# Designing a helical minibinder against UPF0145 protein ENM90_02930

The site on UPF0145 protein ENM90_02930, from a Desulfurococcaceae archaeon, posed a problem of mixed chemistry. Nonpolar side chains on the target's helices lay beside loop backbone and scattered charges, and an 80-residue helical binder had to accommodate them all. The structures and binding effects below are a model's predictions, and none was measured.

Target sequence: MEVNGVIVVTTNTIPGYRIKEVKGLVVGIAARASHFGRDLAALLKNIAGGEVKVYIELLNRAKEEAIMRMVQEAKARGANAVVGFRLATTNISAGVAELYAYGTAVVVEKE

Starting binder: QSIDEAVDELVELLENLIEKGKEENVEAWLAALLFYREKAKYSDDVSEEDAIFFRKLLSRARDAFREYGYEKEAEALANQ

Predicted starting complex, target first:
């Protein structure tokens, strides 16, 4: 997949590209909130008024945010791809889950 | 709409879910609060208005859970 001009793959290589440079591990955690109160209020209203499928949407939004933060770090290092991309979750306490996106930031060029 | 009015509206929705026995929706509602509490810890651009709103919402939701006998849920909201 491609996110903001950065190629993201679960494999260690990208067919048709060579790795020019390894920029290291990048990690994104779902942490940014530009419209925090409005987004939360809308989510709570949807849960109250509808199906619990909105809980799944909460997880999907967390995934998207984690990936975006990982890509932002990759771009800050001058990378145009992330290889070995993985998602991970953890319980901290009281049923709270964090979502991480991580991988190896690299500079790739077409062969 | 004031912050207090917005919080009142949301807590009323929670109380309605509890009274109707919509336990899955109550769990999802709580999970959303807990998820956003963690999100706030890692966010450095939450406005002052949103921070006040969220702190009031957490406090009011905790009190509602306790009032309805949901002690574990109230405790989850009390932990930081």
């Amino acid at each position: 997949m491609e996110v903001n001009g950065v190629i993201v793959v679960t494999t260690n290589t990208i067919p048709g590209y060579r790795i020019k440079e390894v920029k290291g591990l990048v990690v994104g955690i779902a942490a940014r909130a530009s419209h925090f109160g409005r987004d939360l209020a809308a989510l709570l209203k949807n849960i109250a008024g509808g199906e619990v499928k909105v809980y799944i949407e909460l997880l999907n939004r967390a995934k998207e945010e984690a990936i975006m933060r990982m890509v932002q770090e990759a771009k800050a290092r001058g990378a145009n791809a992330v290889v070995g991309f993985r998602l991970a979750t953890t319980n901290i306490s009281a049923g709270v889950a964090e979502l991480y996106a991580y991988g190896t930031a690299v500079v790739v060029e077409k062969e | 709409q004031s912050i207090d009015e917005a919080v009142d509206e949301l807590v009323e929705l929670l109380e309605n879910l509890i009274e109707k026995g919509k336990e899955e929706n109550v769990e999802a509602w709580l999970a959303a609060l807990l998820f956003y509490r963690e999100k706030a810890k890692y966010s450095d651009d939450v406005s002052e208005e949103d921070a006040i709103f969220f702190r009031k919402l957490l406090s009011r939701a905790r009190d509602a859970f306790r009032e309805y006998g949901y002690e574990k849920e109230a405790e989850a909201l009390a932990n930081q």

Each step altered the incumbent, the best design so far, and was compared with it. Substitutions always refer to the binder.

## 1. Ala28Tyr

Ala28, in the binder's second helix, touched target Ile47 and Tyr55. With tyrosine there, the predicted hold on the target was essentially unchanged. The ring also reached target Val52, while binder Leu34 met target Ile92 and binder Glu38 left target Val96. The extra packing brought no clear gain, and the starting design stayed.

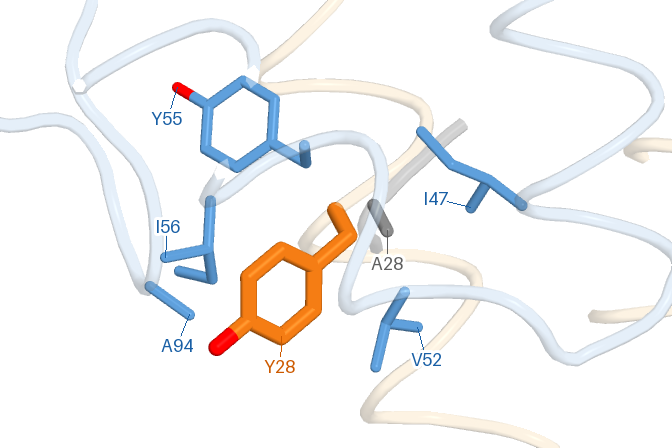
Ala28Tyr near target Ile47, Val52 and Tyr55, with the old side chain gray, the new one orange and target residues blue. Each close-up shows one of several predicted models, with close polar atoms joined by dashes; the text follows the consensus of the predictions, so the two can differ.

## 2. Phe35Lys/Lys39Asn/Asp50Asn

In helix 2, Phe35 packed against target Leu58 and Ala62, while Lys39 touched target Ala31 and Ala33 and paired with Glu65. Asp50, in helix 3, hydrogen-bonded to the backbone of target Phe36 and Gly37. These substitutions left a much weaker predicted binder, with no reliable pose. Placing a charge on a nonpolar patch was a plausible cause, though any of the three could have contributed.

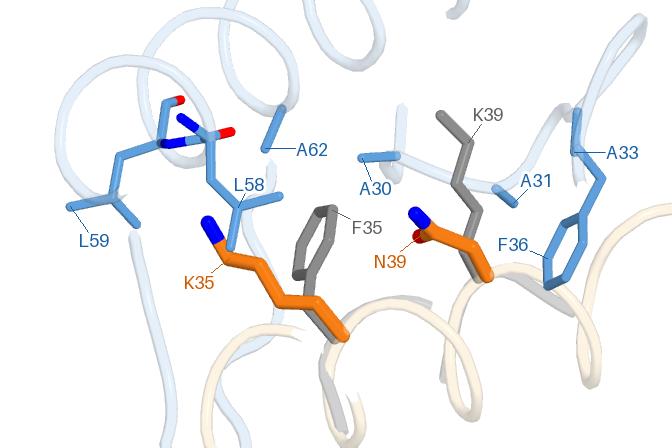
Phe35Lys and Lys39Asn, laid onto the earlier design's pose, near target Ala31, Ala33, Leu58 and Ala62.

## 3. Ala32Ile

Ala32, midway along helix 2, rested against target Leu43. The modelled interaction suffered with isoleucine, and Ala32 stayed. The variant could not be placed confidently, so contacts offered no explanation. Perhaps the interface, as then arranged, could not accommodate the branched side chain.

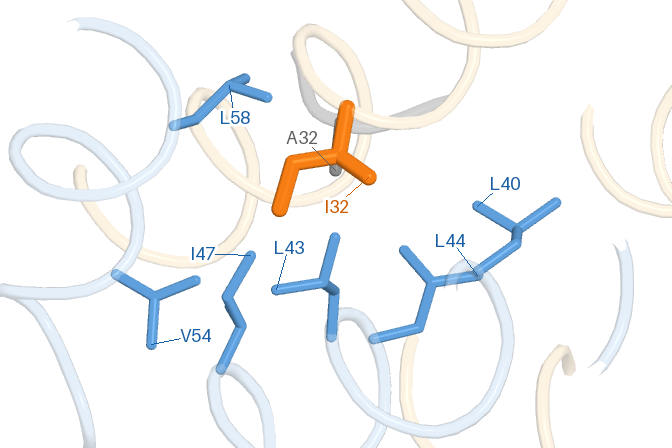
Ala32Ile near target Leu40, Leu43, Leu44 and Ile47.

## 4. Leu17Lys/Lys39Gln/Asp50Tyr

Leu17, in helix 1, touched target Ala48, while Lys39 and Asp50 supplied the salt bridge and backbone hydrogen bonds described above. Predicted binding after these substitutions was reduced, and the pose was uncertain. Losing nonpolar packing, a charge pair or a hydrogen-bond acceptor could each have been responsible.

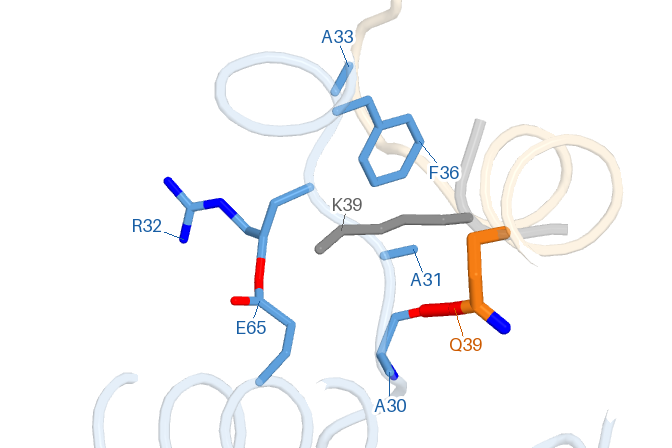
Lys39Gln near target Ala31, Ala33 and Glu65.

## 5. Asn25Gln

Asn25, early in helix 2, hydrogen-bonded to the backbone of target Ile47. Set against the incumbent, the glutamine variant was an equivalent binder in the model. Its longer side chain also bonded to the backbone of target Ala48 and touched Gly50. Exposed hydrogen bonds compete with water, which may explain the lack of gain. The incumbent remained.

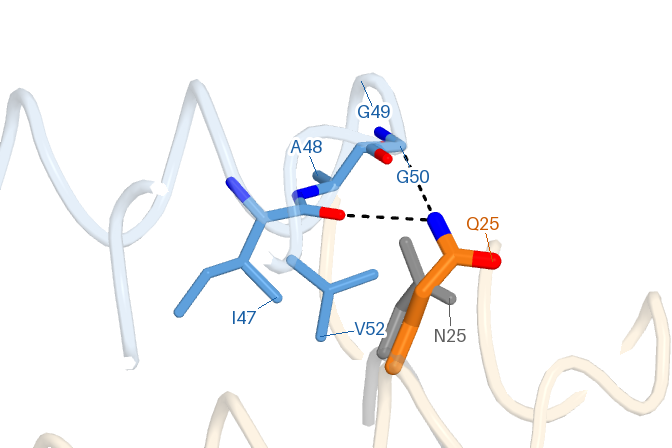
Asn25Gln beside target Ile47, Ala48 and Gly50.

## 6. Trp29Phe/Phe35Gln/Asp45Tyr

Trp29, in helix 2, lay against target Leu44 and Ile47, and Phe35 against target Leu58 and Ala62. Asp45, in the following loop, only grazed target Ala33 and Ser34. Relative to the incumbent, the variant was predicted to bind worse, and no dependable pose emerged. Reduced aromatic packing was a possible reason, but no substitution was isolated.

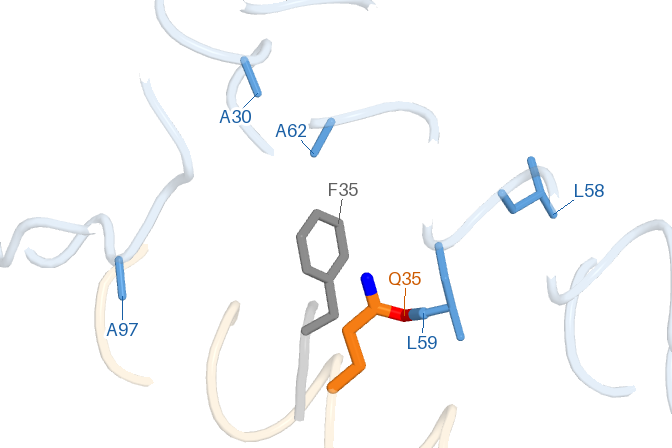
Phe35Gln near target Leu58, Leu59 and Ala62.

## 7. Ser43Val

Ser43, in the loop after helix 2, hydrogen-bonded to the backbone of target Ala31 and Ala33 and touched Arg32. With valine, the computed hold was about the same. The hydrogen bonds disappeared while the Arg32 contact persisted, suggesting that they contributed little net strength. Serine was retained.

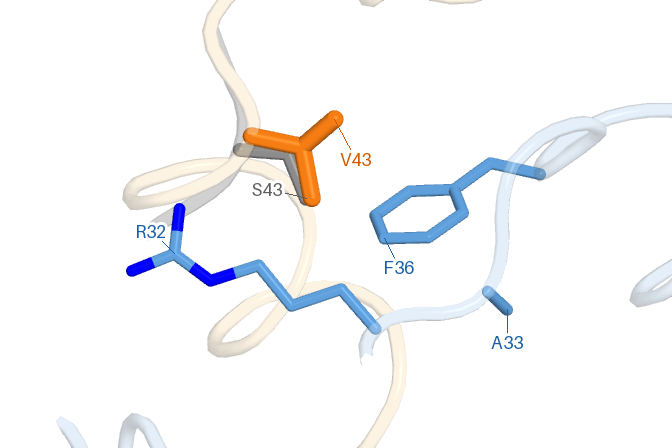
Ser43Val near target Arg32, Ala33 and Phe36, with the old binder laid onto the new pose.

## 8. Asn25Gln/Ala28Tyr/Leu34Val

Asn25 and Ala28 both met target Ile47, with Ala28 also touching Tyr55. Leu34, further along helix 2, contacted Val96 on a target strand. Together the substitutions made a stronger predicted binder, which became the incumbent.

Gln25 and Tyr28 repeated their contacts from steps 5 and 1. Val34 met target Ile92 and Ala97, and binder Glu38 lost target Val96. The first two substitutions had been neutral separately and Leu34Val was never tried alone, so the gain could have come from valine's fit against the strands or from the combination.

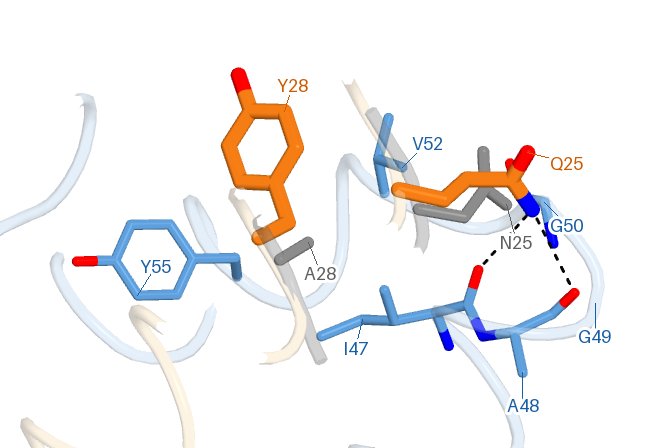
Asn25Gln and Ala28Tyr near target Ile47, Ala48, Gly50, Val52 and Tyr55.

## 9. Ala32Ile

The substitution from step 3 was applied to the new incumbent, replacing the alanine that had originally touched target Leu43. The predicted interaction benefited, and isoleucine was carried forward.

Ile32 packed against target Leu43, Leu44, Ile47 and Tyr55, and binder Trp29 gained a hydrogen bond to the backbone of target Leu44. Isoleucine apparently filled a nonpolar hollow. Given its earlier loss, the substitutions from step 8 had probably changed how helix 2 was seated.

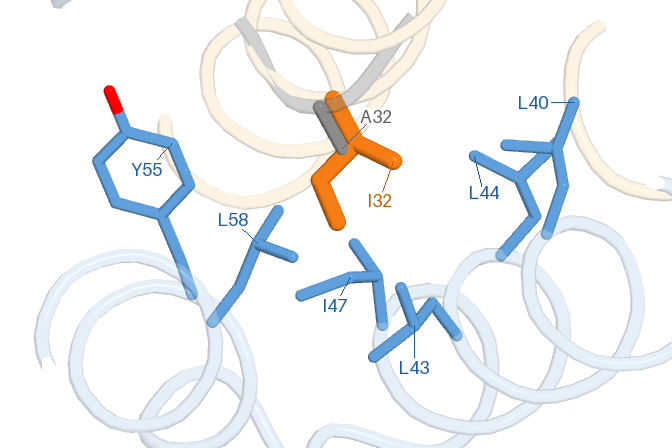
Ala32Ile among target Leu43, Leu44, Ile47 and Tyr55.

## 10. Leu30Gln

Leu30, in helix 2, touched Ala94 in a target loop. Modelled binding after the change to glutamine was reduced, so leucine stayed. Gln30 made no lasting target contact, although binder Leu57 picked up target Leu40. A polar amide was presumably a poorer partner for alanine's methyl group.

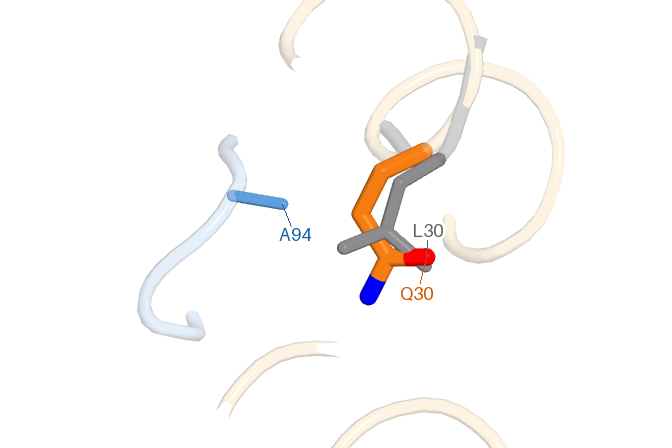
Leu30Gln beside target Ala94.

## 11. Tyr28Arg

Tyr28 covered target Ile47, Val52 and Tyr55. The arginine variant, set against the incumbent, was a far weaker predicted binder without a trustworthy pose. Both alanine and tyrosine had been accommodated here, so a charge on this nonpolar patch was a likely problem. Ile32 may also have come to depend on the neighboring ring.

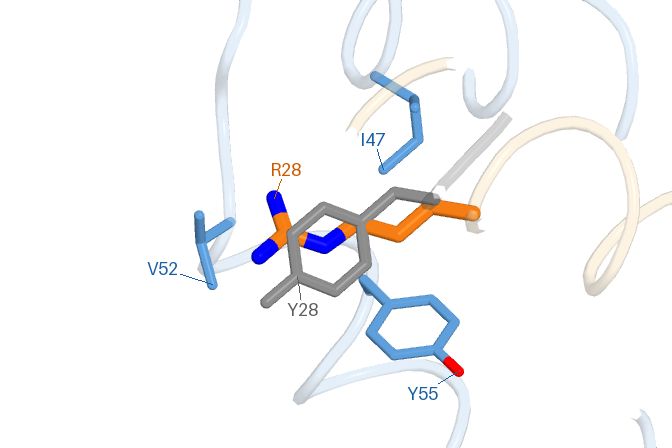
Tyr28Arg near target Ile47, Val52 and Tyr55.

## 12. Ala31Phe/Phe35Trp/Tyr36Ile

All three positions lay in helix 2. Ala31 touched target Tyr55, Phe35 met target Leu58, Leu59 and Ala62, and Tyr36 met target Phe36, Leu40, Leu43 and Leu58. Relative to the incumbent, the variant was expected to bind far worse, and its placement was unresolved. The new residues were all hydrophobic, which pointed to shape: crowding at 31 or 35, or a gap at 36.

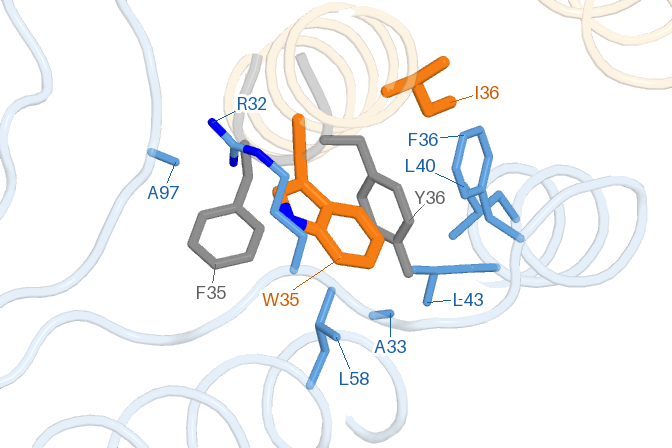
Phe35Trp and Tyr36Ile near target Phe36, Leu40, Leu43 and Leu58.

## 13. Leu33Tyr

Leu33, in helix 2, packed against target Leu40. With tyrosine, the predicted hold loosened sharply and no convincing pose remained. The rigid ring and its hydroxyl may not have fitted a space suited to leucine. The incumbent was kept.

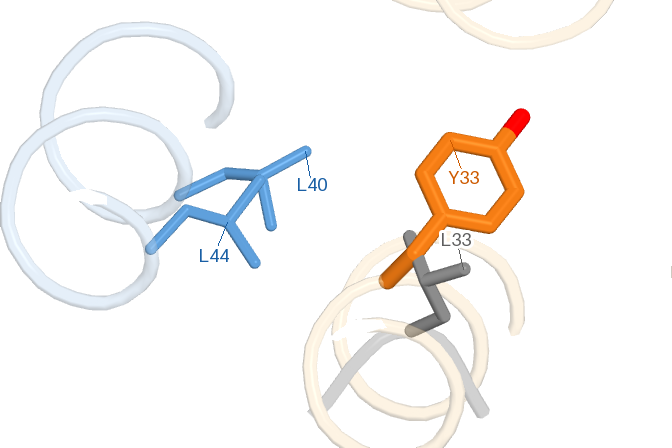
Leu33Tyr near target Leu40 and Leu44.

## 14. Tyr42Arg

Tyr42, at the end of helix 2, touched target Ile29 and Ala31 and hydrogen-bonded to Glu98. Arginine left the design a much stronger predicted binder and the new incumbent.

Arg42 kept the contact with target Ile29 and hydrogen-bonded to the backbone of Ala30. Binder Asp45 gained a bond to the backbone of target Ser34, while binder Lys39 lost its salt bridge to target Glu65. Arginine formed no salt bridge with target Glu98, so the gain more likely reflected a better fit to the loop backbone.

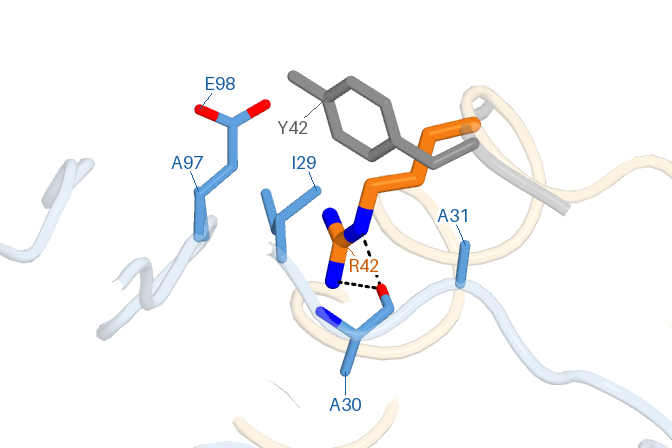
Tyr42Arg near target Ile29, Ala30, Ala31 and Glu98.

## 15. Leu30Lys

Leu30 still rested on target Ala94. The computed interaction suffered with lysine, and leucine again stayed. Lys30 preserved that contact, while binder Asp45 gained a hydrogen bond to target Ser34 and binder Val46 lost target Phe36. Together with step 10, this suggested that the position preferred a nonpolar side chain, and that merely reaching Ala94 was insufficient.

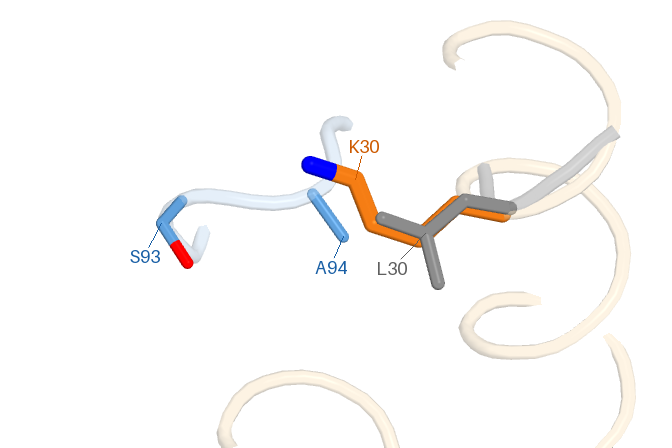
Leu30Lys near target Ser93 and Ala94.

## 16. Phe35Leu

Phe35 now spanned target Leu58, Leu59, Ala62 and Val96. Predicted binding after the change to leucine was greatly reduced. Leu35 reached only target Leu58. Binder Arg42 traded its bond to the target's Ala30 backbone for a salt bridge with Glu98, and binder Asp45 lost its contacts with target Ala33. The phenyl ring probably bridged the target's helix and strand in a way that leucine could not.

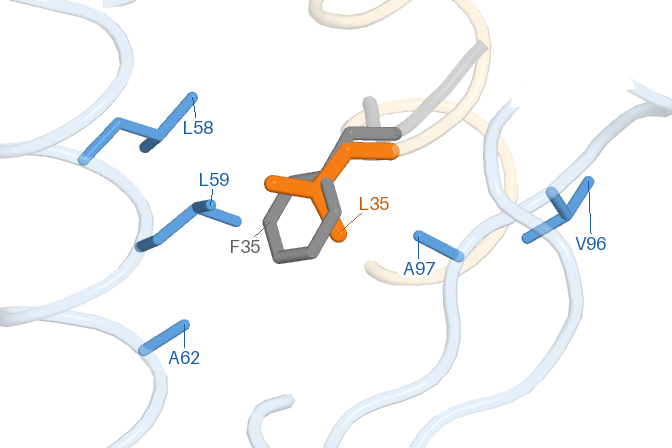
Phe35Leu near target Leu58, Leu59, Ala62 and Val96.

## The final design and what the target wants

The best design came from step 14 and carried Asn25Gln/Ala28Tyr/Ala32Ile/Leu34Val/Tyr42Arg. It was predicted to bind far better than the start, with a confidently modelled interface.

Final binder: QSIDEAVDELVELLENLIEKGKEEQVEYWLAILVFYREKAKRSDDVSEEDAIFFRKLLSRARDAFREYGYEKEAEALANQ

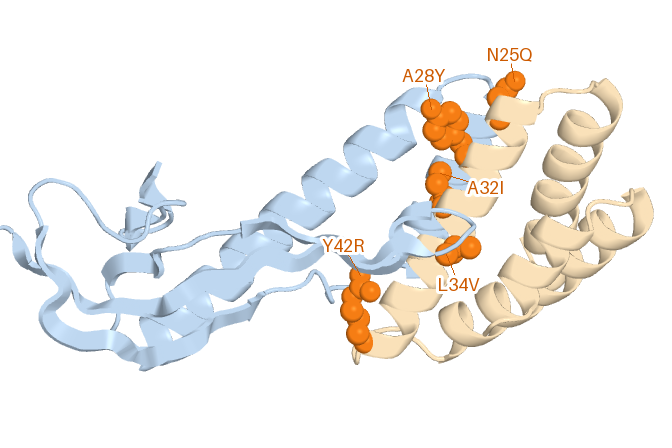
The final complex, with the target pale blue, the binder pale orange and the side chains that differ from the start as orange spheres.

The predictions favored a closely fitted nonpolar face on binder helix 2. That meant phenylalanine at 35 against target Leu58, Leu59, Ala62 and Val96, and leucines at 33 and 30 against target Leu40 and Ala94. Isoleucine at 32 suited the hollow around target Leu43 and Ile47, but helped only once Gln25, Tyr28 and Val34 were present. Binder Trp29 and Tyr36 completed this face, flanked by Leu10, Leu13 and Phe54, though none of these was tested alone.

At the edges, the predictions favored polar side chains that met target backbone, most clearly Arg42 at target Ala30. Binder Gln25, Asp45 and Asp50 made similar bonds whose individual value was less certain. The predictions argued against arginine at 28, polar residues at 30, a bulky ring at 33 and a smaller side chain at 35. An added hydrogen bond or salt bridge was not by itself a sign of better predicted binding.